# Substitutions in a minibinder against a Flavobacteriaceae PH domain-containing protein

The target is a PH domain-containing protein from Flavobacteriaceae, and the sequence used here may be just one domain of it. The site is a mostly helical surface that mixes aromatic, aliphatic and charged side chains.

Target sequence: MHSIPFYPHDDDRLIMKKKDKEEVGNWLEHLEFISREIEYLMPLESRTEGNDLLSRELYSLRRENTLLMAALCRYENSMVNALECDSVDCDIYYLNNHEKHRGNYIGHLRKYENLKERVFARLLRGNRAS

The starting binder, 80 residues long: SELERETDALKERVEDLAQEVIDALEERAAAGGPDAGDDRILVALTRLQVDFARSIKDTEYKGFILSSFFEYLTRKKARL

The two are predicted to dock like this:
């Protein structure tokens, strides 16, 4: 593996992989904010009568957020291996794997943003607003 | 870019409005009452949301988040 010739365009590959690693770091930072937000939202929701659904969704997304952080940490630790790719098939594998993780992250983010909007809408409709 | 300038201007408006909401919540929490605990939680949450918005790198997404947050803060201020 270490004897493979360096291609003239390898700087572009290294730049892209550096950007991908930075992107995953940003995802993890965002998930850390979400974790902290959920911990504030849970006590606010526990005080409102009839909001068992939103509370269950917050609990579910807290668990999902924790599992996704762990998965992305493992993925981040493995990204150095993409620098050692010596074939088109290897490069395609890491590209597809990154897109899979991006899809999982975006899907999680959309679920949480939807839930957060519903929580804030309920908080604005509280007895104090009327 | 124009989008970046508009997003930065919106960020400053959001930060100013968030501080107004925080000040009002802290004042209400200090006066006491049944919602003082929730008001203190909302202060911490509002600060966290400002920190999150500041951290966003993608200008289009940052603008979306700031706009949504500005709308919420405007409504919340009106109720305080």
């Amino acid at each position: 593996m270490h004897s493979i010739p360096f291609y003239p365009h390898d700087d572009d590959r290294l730049i892209m992989k550096k950007k991908d690693k930075e992107e995953v770091g940003n995802w993890l930072e965002h998930l850390e904010f979400i974790s902290r937000e959920i911990e504030y939202l849970m006590p606010l929701e526990s005080r409102t009568e009839g909001n068992d659904l939103l509370s269950r969704e917050l609990y579910s997304l807290r668990r999902e957020n924790t599992l996704l952080m762990a998965a992305l940490c493992r993925y981040e630790n493995s990204m150095v291996n993409a620098l050692e790719c010596d074939s088109v098939d290897c490069d395609i594998y890491y590209l597809n794997n990154h897109e899979k993780h991006r899809g999982n992250y975006i899907g999680h983010l959309r679920k949480y943003e939807n839930l957060k909007e519903r929580v804030f809408a309920r908080l604005l409709r509280g007895n104090r607003a009327s | 870019s124009e989008l970046e300038r508009e997003t930065d201007a919106l960020k400053e408006r959001v930060e100013d409005l968030a501080q107004e909401v925080i000040d009002a919540l802290e004042e209400r929490a200090a006066a006491g009452g049944p919602d003082a605990g929730d008001d203190r939680i909302l202060v911490a949450l509002t600060r966290l949301q400002v920190d999150f918005a500041r951290s966003i790198k993608d200008t289009e997404y940052k603008g979306f988040i700031l706009s949504s947050f500005f709308e919420y803060l405007t409504r919340k201020k009106a109720r305080l």

All structures here are computed models of the complex, and all outcomes are predictions drawn from them rather than measurements.

The starting binder meets the target through its second and third helices. Each mutant is built on and compared with the reference, meaning the best design so far, beginning with the starting sequence.

## L45K

L45K is predicted to be severely damaging. Binder Leu45, in helix 2, rests against target Glu37, Tyr40 and Phe120, whereas the lysine mutant cannot be placed reliably on the target. The likely problem is the cost of burying a charge between aromatic rings, even with a glutamate nearby. Leu45 stays.

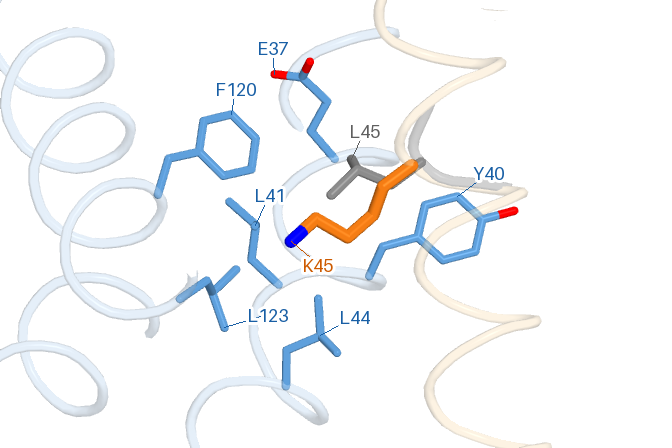
L45K overlaid on the reference pose, with the old side chain in gray, the new one in orange, and target residues including Glu37, Tyr40 and Phe120 in blue. These views use one predicted model apiece and draw its polar contacts as dashes; the text goes by what most predictions agree on, which may be fewer bonds.

## L45P and R75E

With L45P and R75E together, predicted binding is far weaker, and neither is kept. The pair replaces Leu45 along with helix 3's Arg75, which touches target Leu124, and no dependable complex emerges. Proline lacks the backbone NH that a helix needs, making it the obvious suspect, but the charge reversal may contribute too.

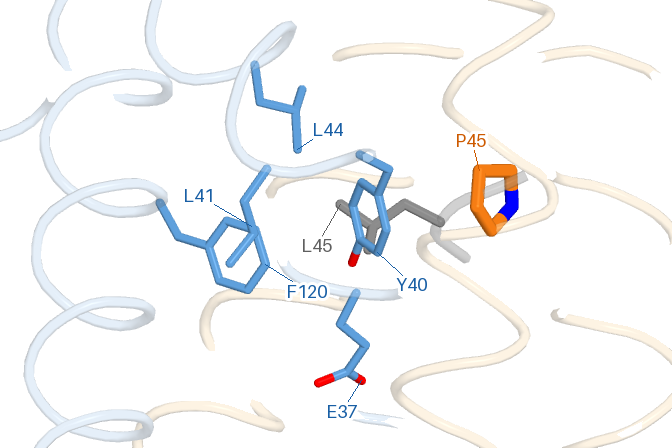
L45P beside target Glu37, Tyr40, Leu44 and Phe120.

## S55M

S55M is computed to be strongly unfavorable and is dropped. Binder Ser55, in helix 2, only grazes target Glu29 and Phe33, and with methionine the binding geometry becomes uncertain. A position with little contact may still have no room for a longer side chain.

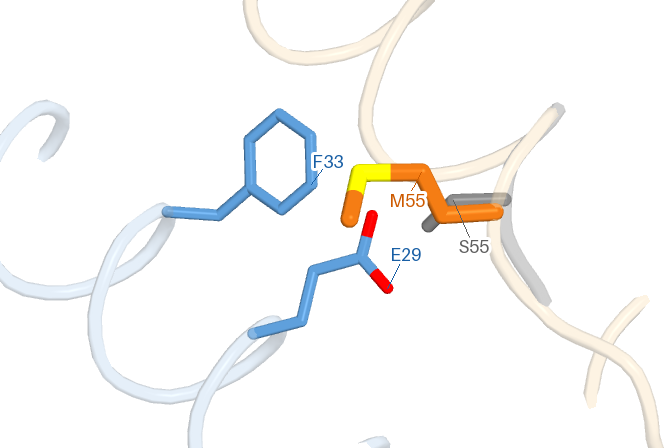
S55M superimposed on the reference pose, near target Glu29 and Phe33.

## F52Y

The F52Y mutant is predicted to bind more tightly and becomes the reference. Either ring at this helix 2 position lies against target His30 and Phe33, but the binder as a whole shifts. Its Gln49 moves from target Phe120 to Phe33, while its Asp58 hydrogen-bonds to target Asn26 and its Tyr61 settles against the same residue. In exchange, binder Asp38 loses its packing with target Arg47, and binder Tyr72 leaves target Leu124. The gain may come from this rearrangement, since the new hydroxyl has no evident partner.

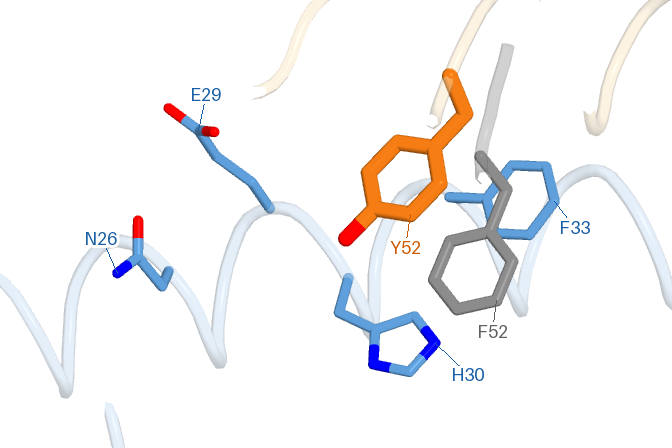
F52Y with target Asn26, Glu29, His30 and Phe33.

## K76E

K76E is predicted to be tolerated, with no clear gain, so Lys76 stays. Both side chains reach from helix 3 to target Phe120. That contact probably uses their methylene groups, which would explain why the sign of the charge matters little.

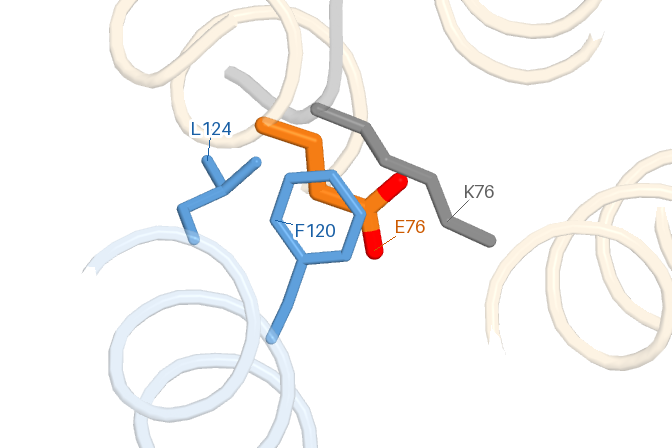
K76E next to target Phe120 and Leu124.

## D38Y

The D38Y mutant is inferior by the score and is set aside. Binder Asp38, in helix 2, touches target Leu44 and forms a salt bridge with Arg47. Tyrosine contacts both and hydrogen-bonds to the arginine. The lost charge pair or the added bulk could be responsible, and this mutant cannot separate them.

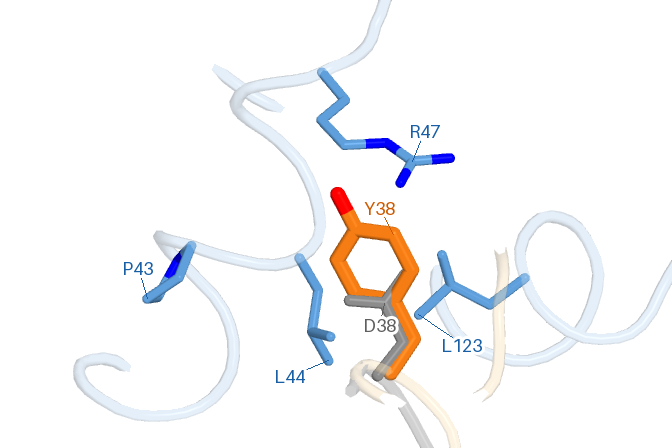
D38Y with target Pro43, Leu44 and Arg47.

## L42Y

Predicted binding is much weaker with L42Y, so leucine is retained. In the reference, Leu42 of helix 2 nestles among target Leu44, Phe120 and Leu123. Tyrosine keeps only the Phe120 contact, suggesting that a long, flat ring with a polar tip fits this hydrophobic patch poorly.

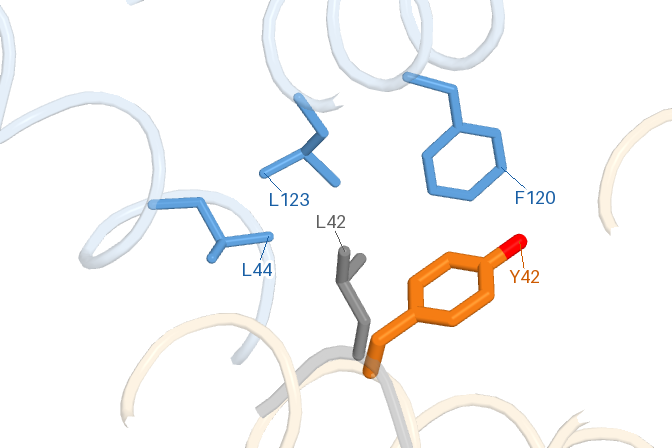
L42Y facing target Leu44, Phe120 and Leu123.

## S68N

S68N is computed to be neutral and is not adopted. Binder Ser68, in helix 3, hydrogen-bonds to target Glu113, while asparagine finds no lasting partner. The bond appears to be worth little, as often happens when water can take its place.

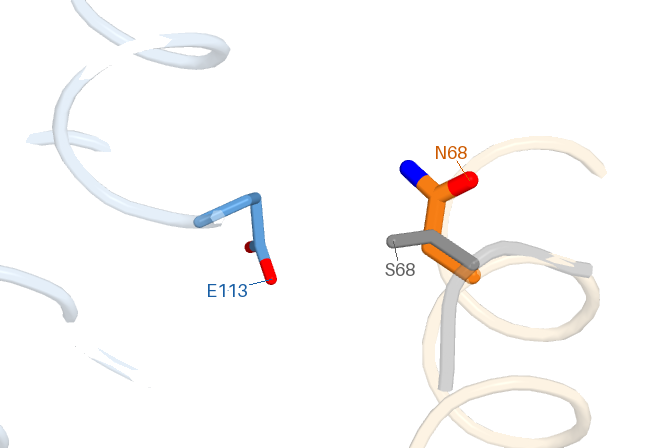
S68N opposite target Glu113.

## Y61F

Y61F is predicted to be advantageous and joins F52Y in the reference. Binder Tyr61, in helix 3, leans on target Asn26 and hydrogen-bonds to His30 and Tyr105. Phenylalanine gives up both bonds and lies against Asn26 and His30. Plausibly those bonds do not repay the cost of stripping water from the hydroxyl, and the bare ring sits more comfortably.

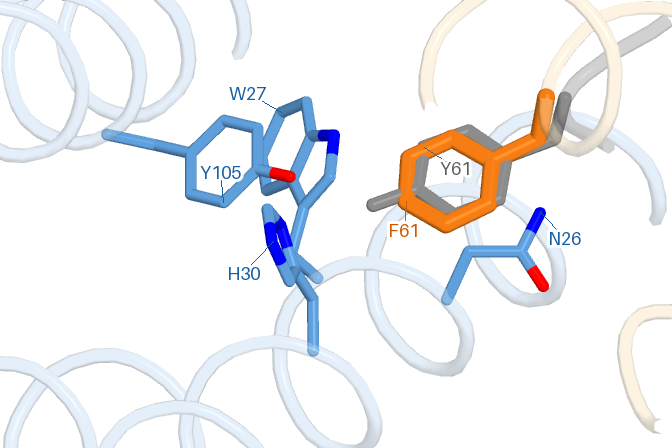
Y61F among target Asn26, Trp27, His30 and Tyr105.

## Q49Y and Y72V

The mutant combining Q49Y and Y72V is predicted to bind far more weakly, and both substitutions are discarded. Gln49 in helix 2 touches target Phe33 and hydrogen-bonds to Glu37. Tyrosine preserves these contacts and adds packing with Glu37 and a hydrogen bond to target Lys116. In helix 3, Val72 trades Tyr72's contact with Lys116 for target Phe120 and Leu124.

Elsewhere, binder Phe64 loses target Leu109, and binder Ser68 loses its bond to Glu113. Helix 3 may therefore be seated less well, though neither substitution can be blamed alone.

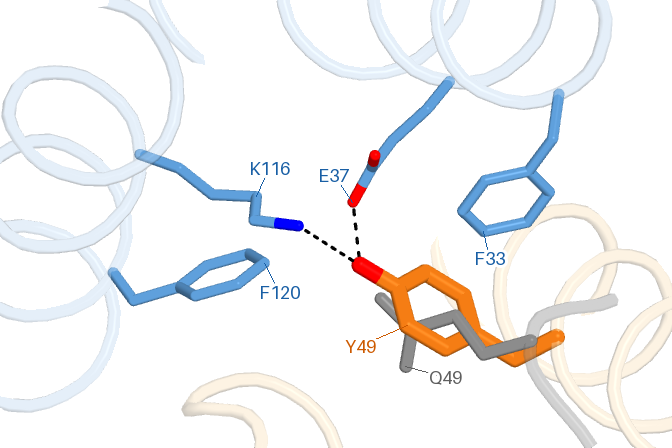
Q49Y with target Phe33, Glu37, Lys116 and Phe120.

## F61Q

F61Q is computed to be unfavorable, so Phe61 remains. Glutamine still touches target Asn26 and restores a hydrogen bond to Tyr105, but loses the packing against His30. Both polar residues seen here bond to Tyr105 and both rank below phenylalanine, which suggests that nonpolar contact matters more at this spot.

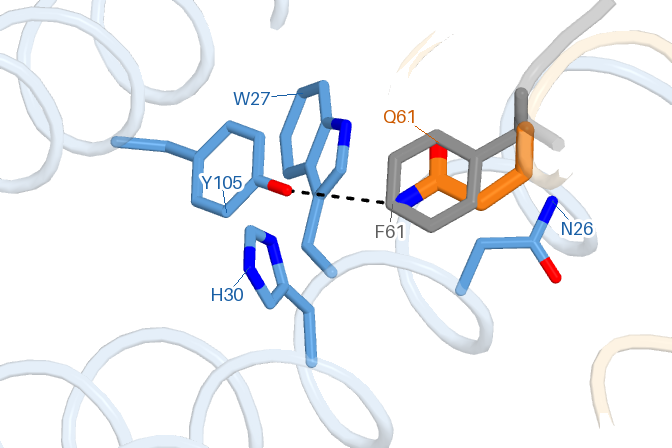
F61Q near target Asn26, His30 and Tyr105.

## Y52F

The reversion Y52F leaves predicted binding about the same, and the reference keeps Tyr52. Phenylalanine holds on to target His30 and Phe33 and also touches Glu29. The local contacts do not explain why tyrosine's earlier advantage disappears, although the binder now carries Phe61, so the effect may depend on that background.

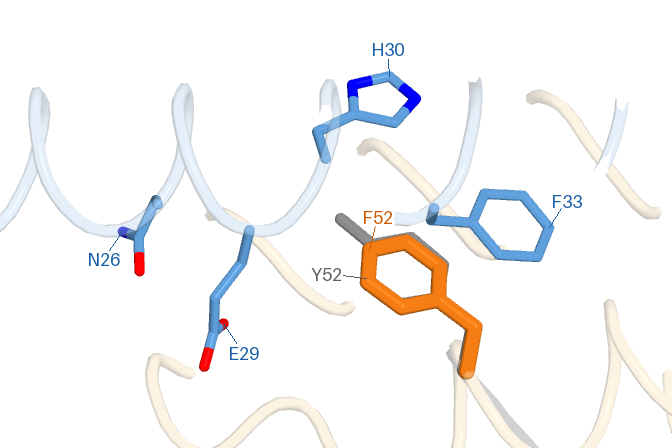
Y52F alongside target Glu29, His30 and Phe33.

## Q49K

Q49K is predicted to be highly damaging and is not kept. Binder Gln49 contacts target Phe33 and hydrogen-bonds to Glu37, but lysine yields no trustworthy bound arrangement. One might expect a salt bridge to Glu37, yet burial of the charge or repulsion from target Lys116 could outweigh it. Both mutants that replace Gln49 fare badly, hinting that its size and neutral amide suit this space.

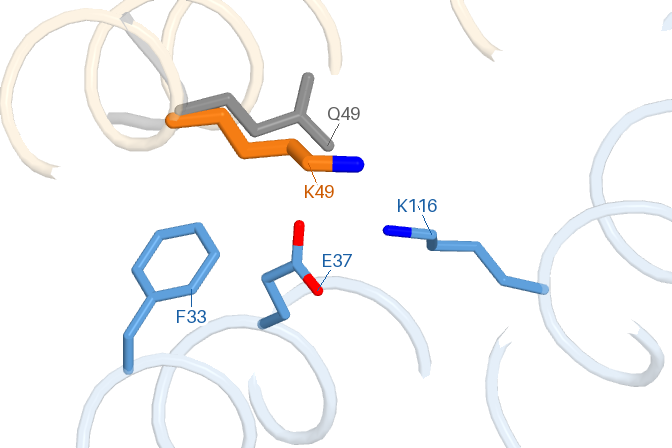
Q49K placed on the reference pose, with target Phe33, Glu37 and Lys116.

## F69L

By the score, F69L is roughly level with the reference, which keeps Phe69. This helix 3 ring touches target Phe33, whereas leucine makes no persistent contact. Binder Ile41 also loses target Tyr40, and the bond from binder Ser68 to Glu113 breaks, so these contacts seem dispensable here.

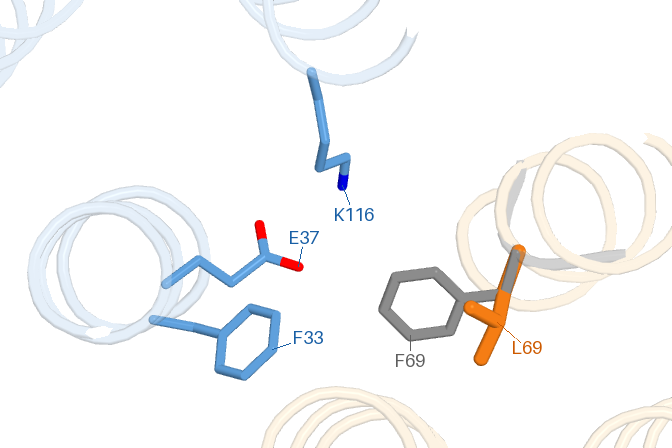
F69L near target Phe33, Glu37 and Lys116.

## D38S and Y72E

Predicted binding is stronger with D38S and Y72E together, and both enter the reference. Ser38 gives up the salt bridge to target Arg47 and only brushes that residue and Leu44. Glu72 keeps tyrosine's contact with target Lys116, adds a salt bridge to it and reaches Phe120, despite lying near the negative charge of target Glu37. The new charge pair is an attractive explanation, but neither substitution is tested alone.

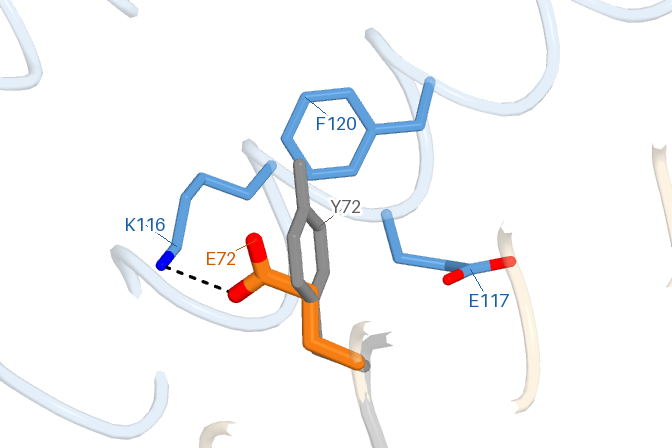
Y72E with target Lys116, Glu117 and Phe120.

## R79K

R79K is predicted to be tolerated without improving on the reference, so Arg79 stays. Both residues, near the end of helix 3, rest on target Ala121 and Leu124. Lysine loses the salt bridge to target Glu117 and touches Arg125, while binder Asp35 gains a salt bridge to target Arg128. These changes may roughly cancel.

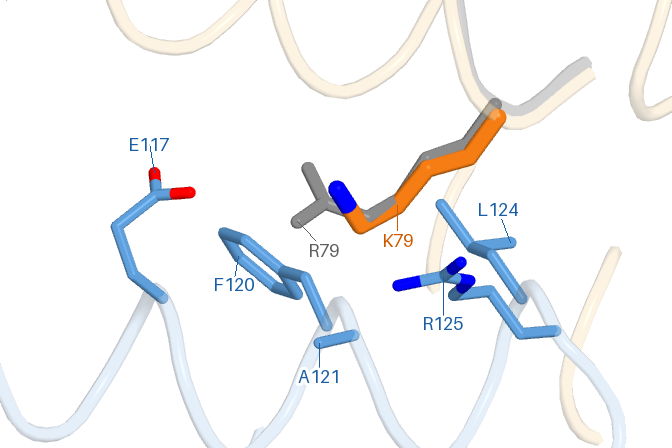
R79K beside target Glu117, Ala121, Leu124 and Arg125.

## The final design: D38S, F52Y, Y61F and Y72E

The best design in the series carries these four substitutions and is predicted to bind far more tightly than the start, with a confidently modeled interface.

Final sequence: SELERETDALKERVEDLAQEVIDALEERAAAGGPDAGSDRILVALTRLQVDYARSIKDTEFKGFILSSFFEELTRKKARL

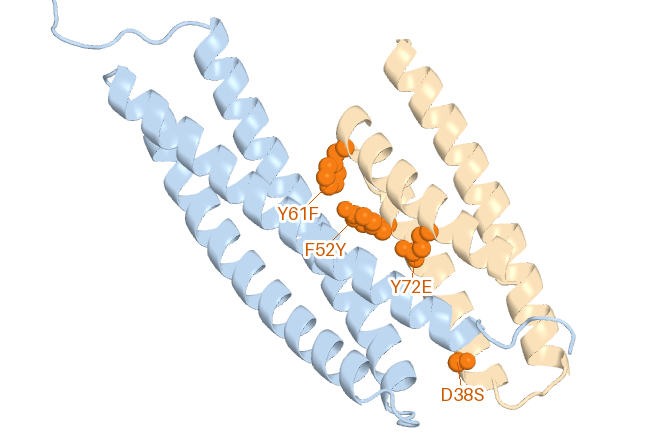
The whole final complex, with the target in pale blue, the binder in pale orange and the side chains that differ from the start as orange spheres.

## What this target wants from a binder

The predictions favor a hydrophobic face on helix 2, with leucines at binder positions 42 and 45 covering target Tyr40, Leu44, Phe120 and Leu123. Binder Ile41, Ala44 and Leu48 extend that face, though they are never varied. Further along, the models favor glutamine at 49 beside target Glu37, a small residue at 55, and phenylalanine at 61 against target Asn26 and His30. With Phe61 present, either tyrosine or phenylalanine serves at 52.

On helix 3, the best design pairs Glu72 with target Lys116, and Arg75 and Arg79 with target Glu117, although Glu72 is supported only in combination with Ser38. Binder positions 68, 69, 76 and 79 each tolerate the one alternative tried.

The predictions argue against lysine at 45 or 49, tyrosine at 38 or 42, methionine at 55, glutamine at 61 and probably proline within helix 2. In general, they seem to favor a side chain that fits its space over one that merely adds a hydrogen bond.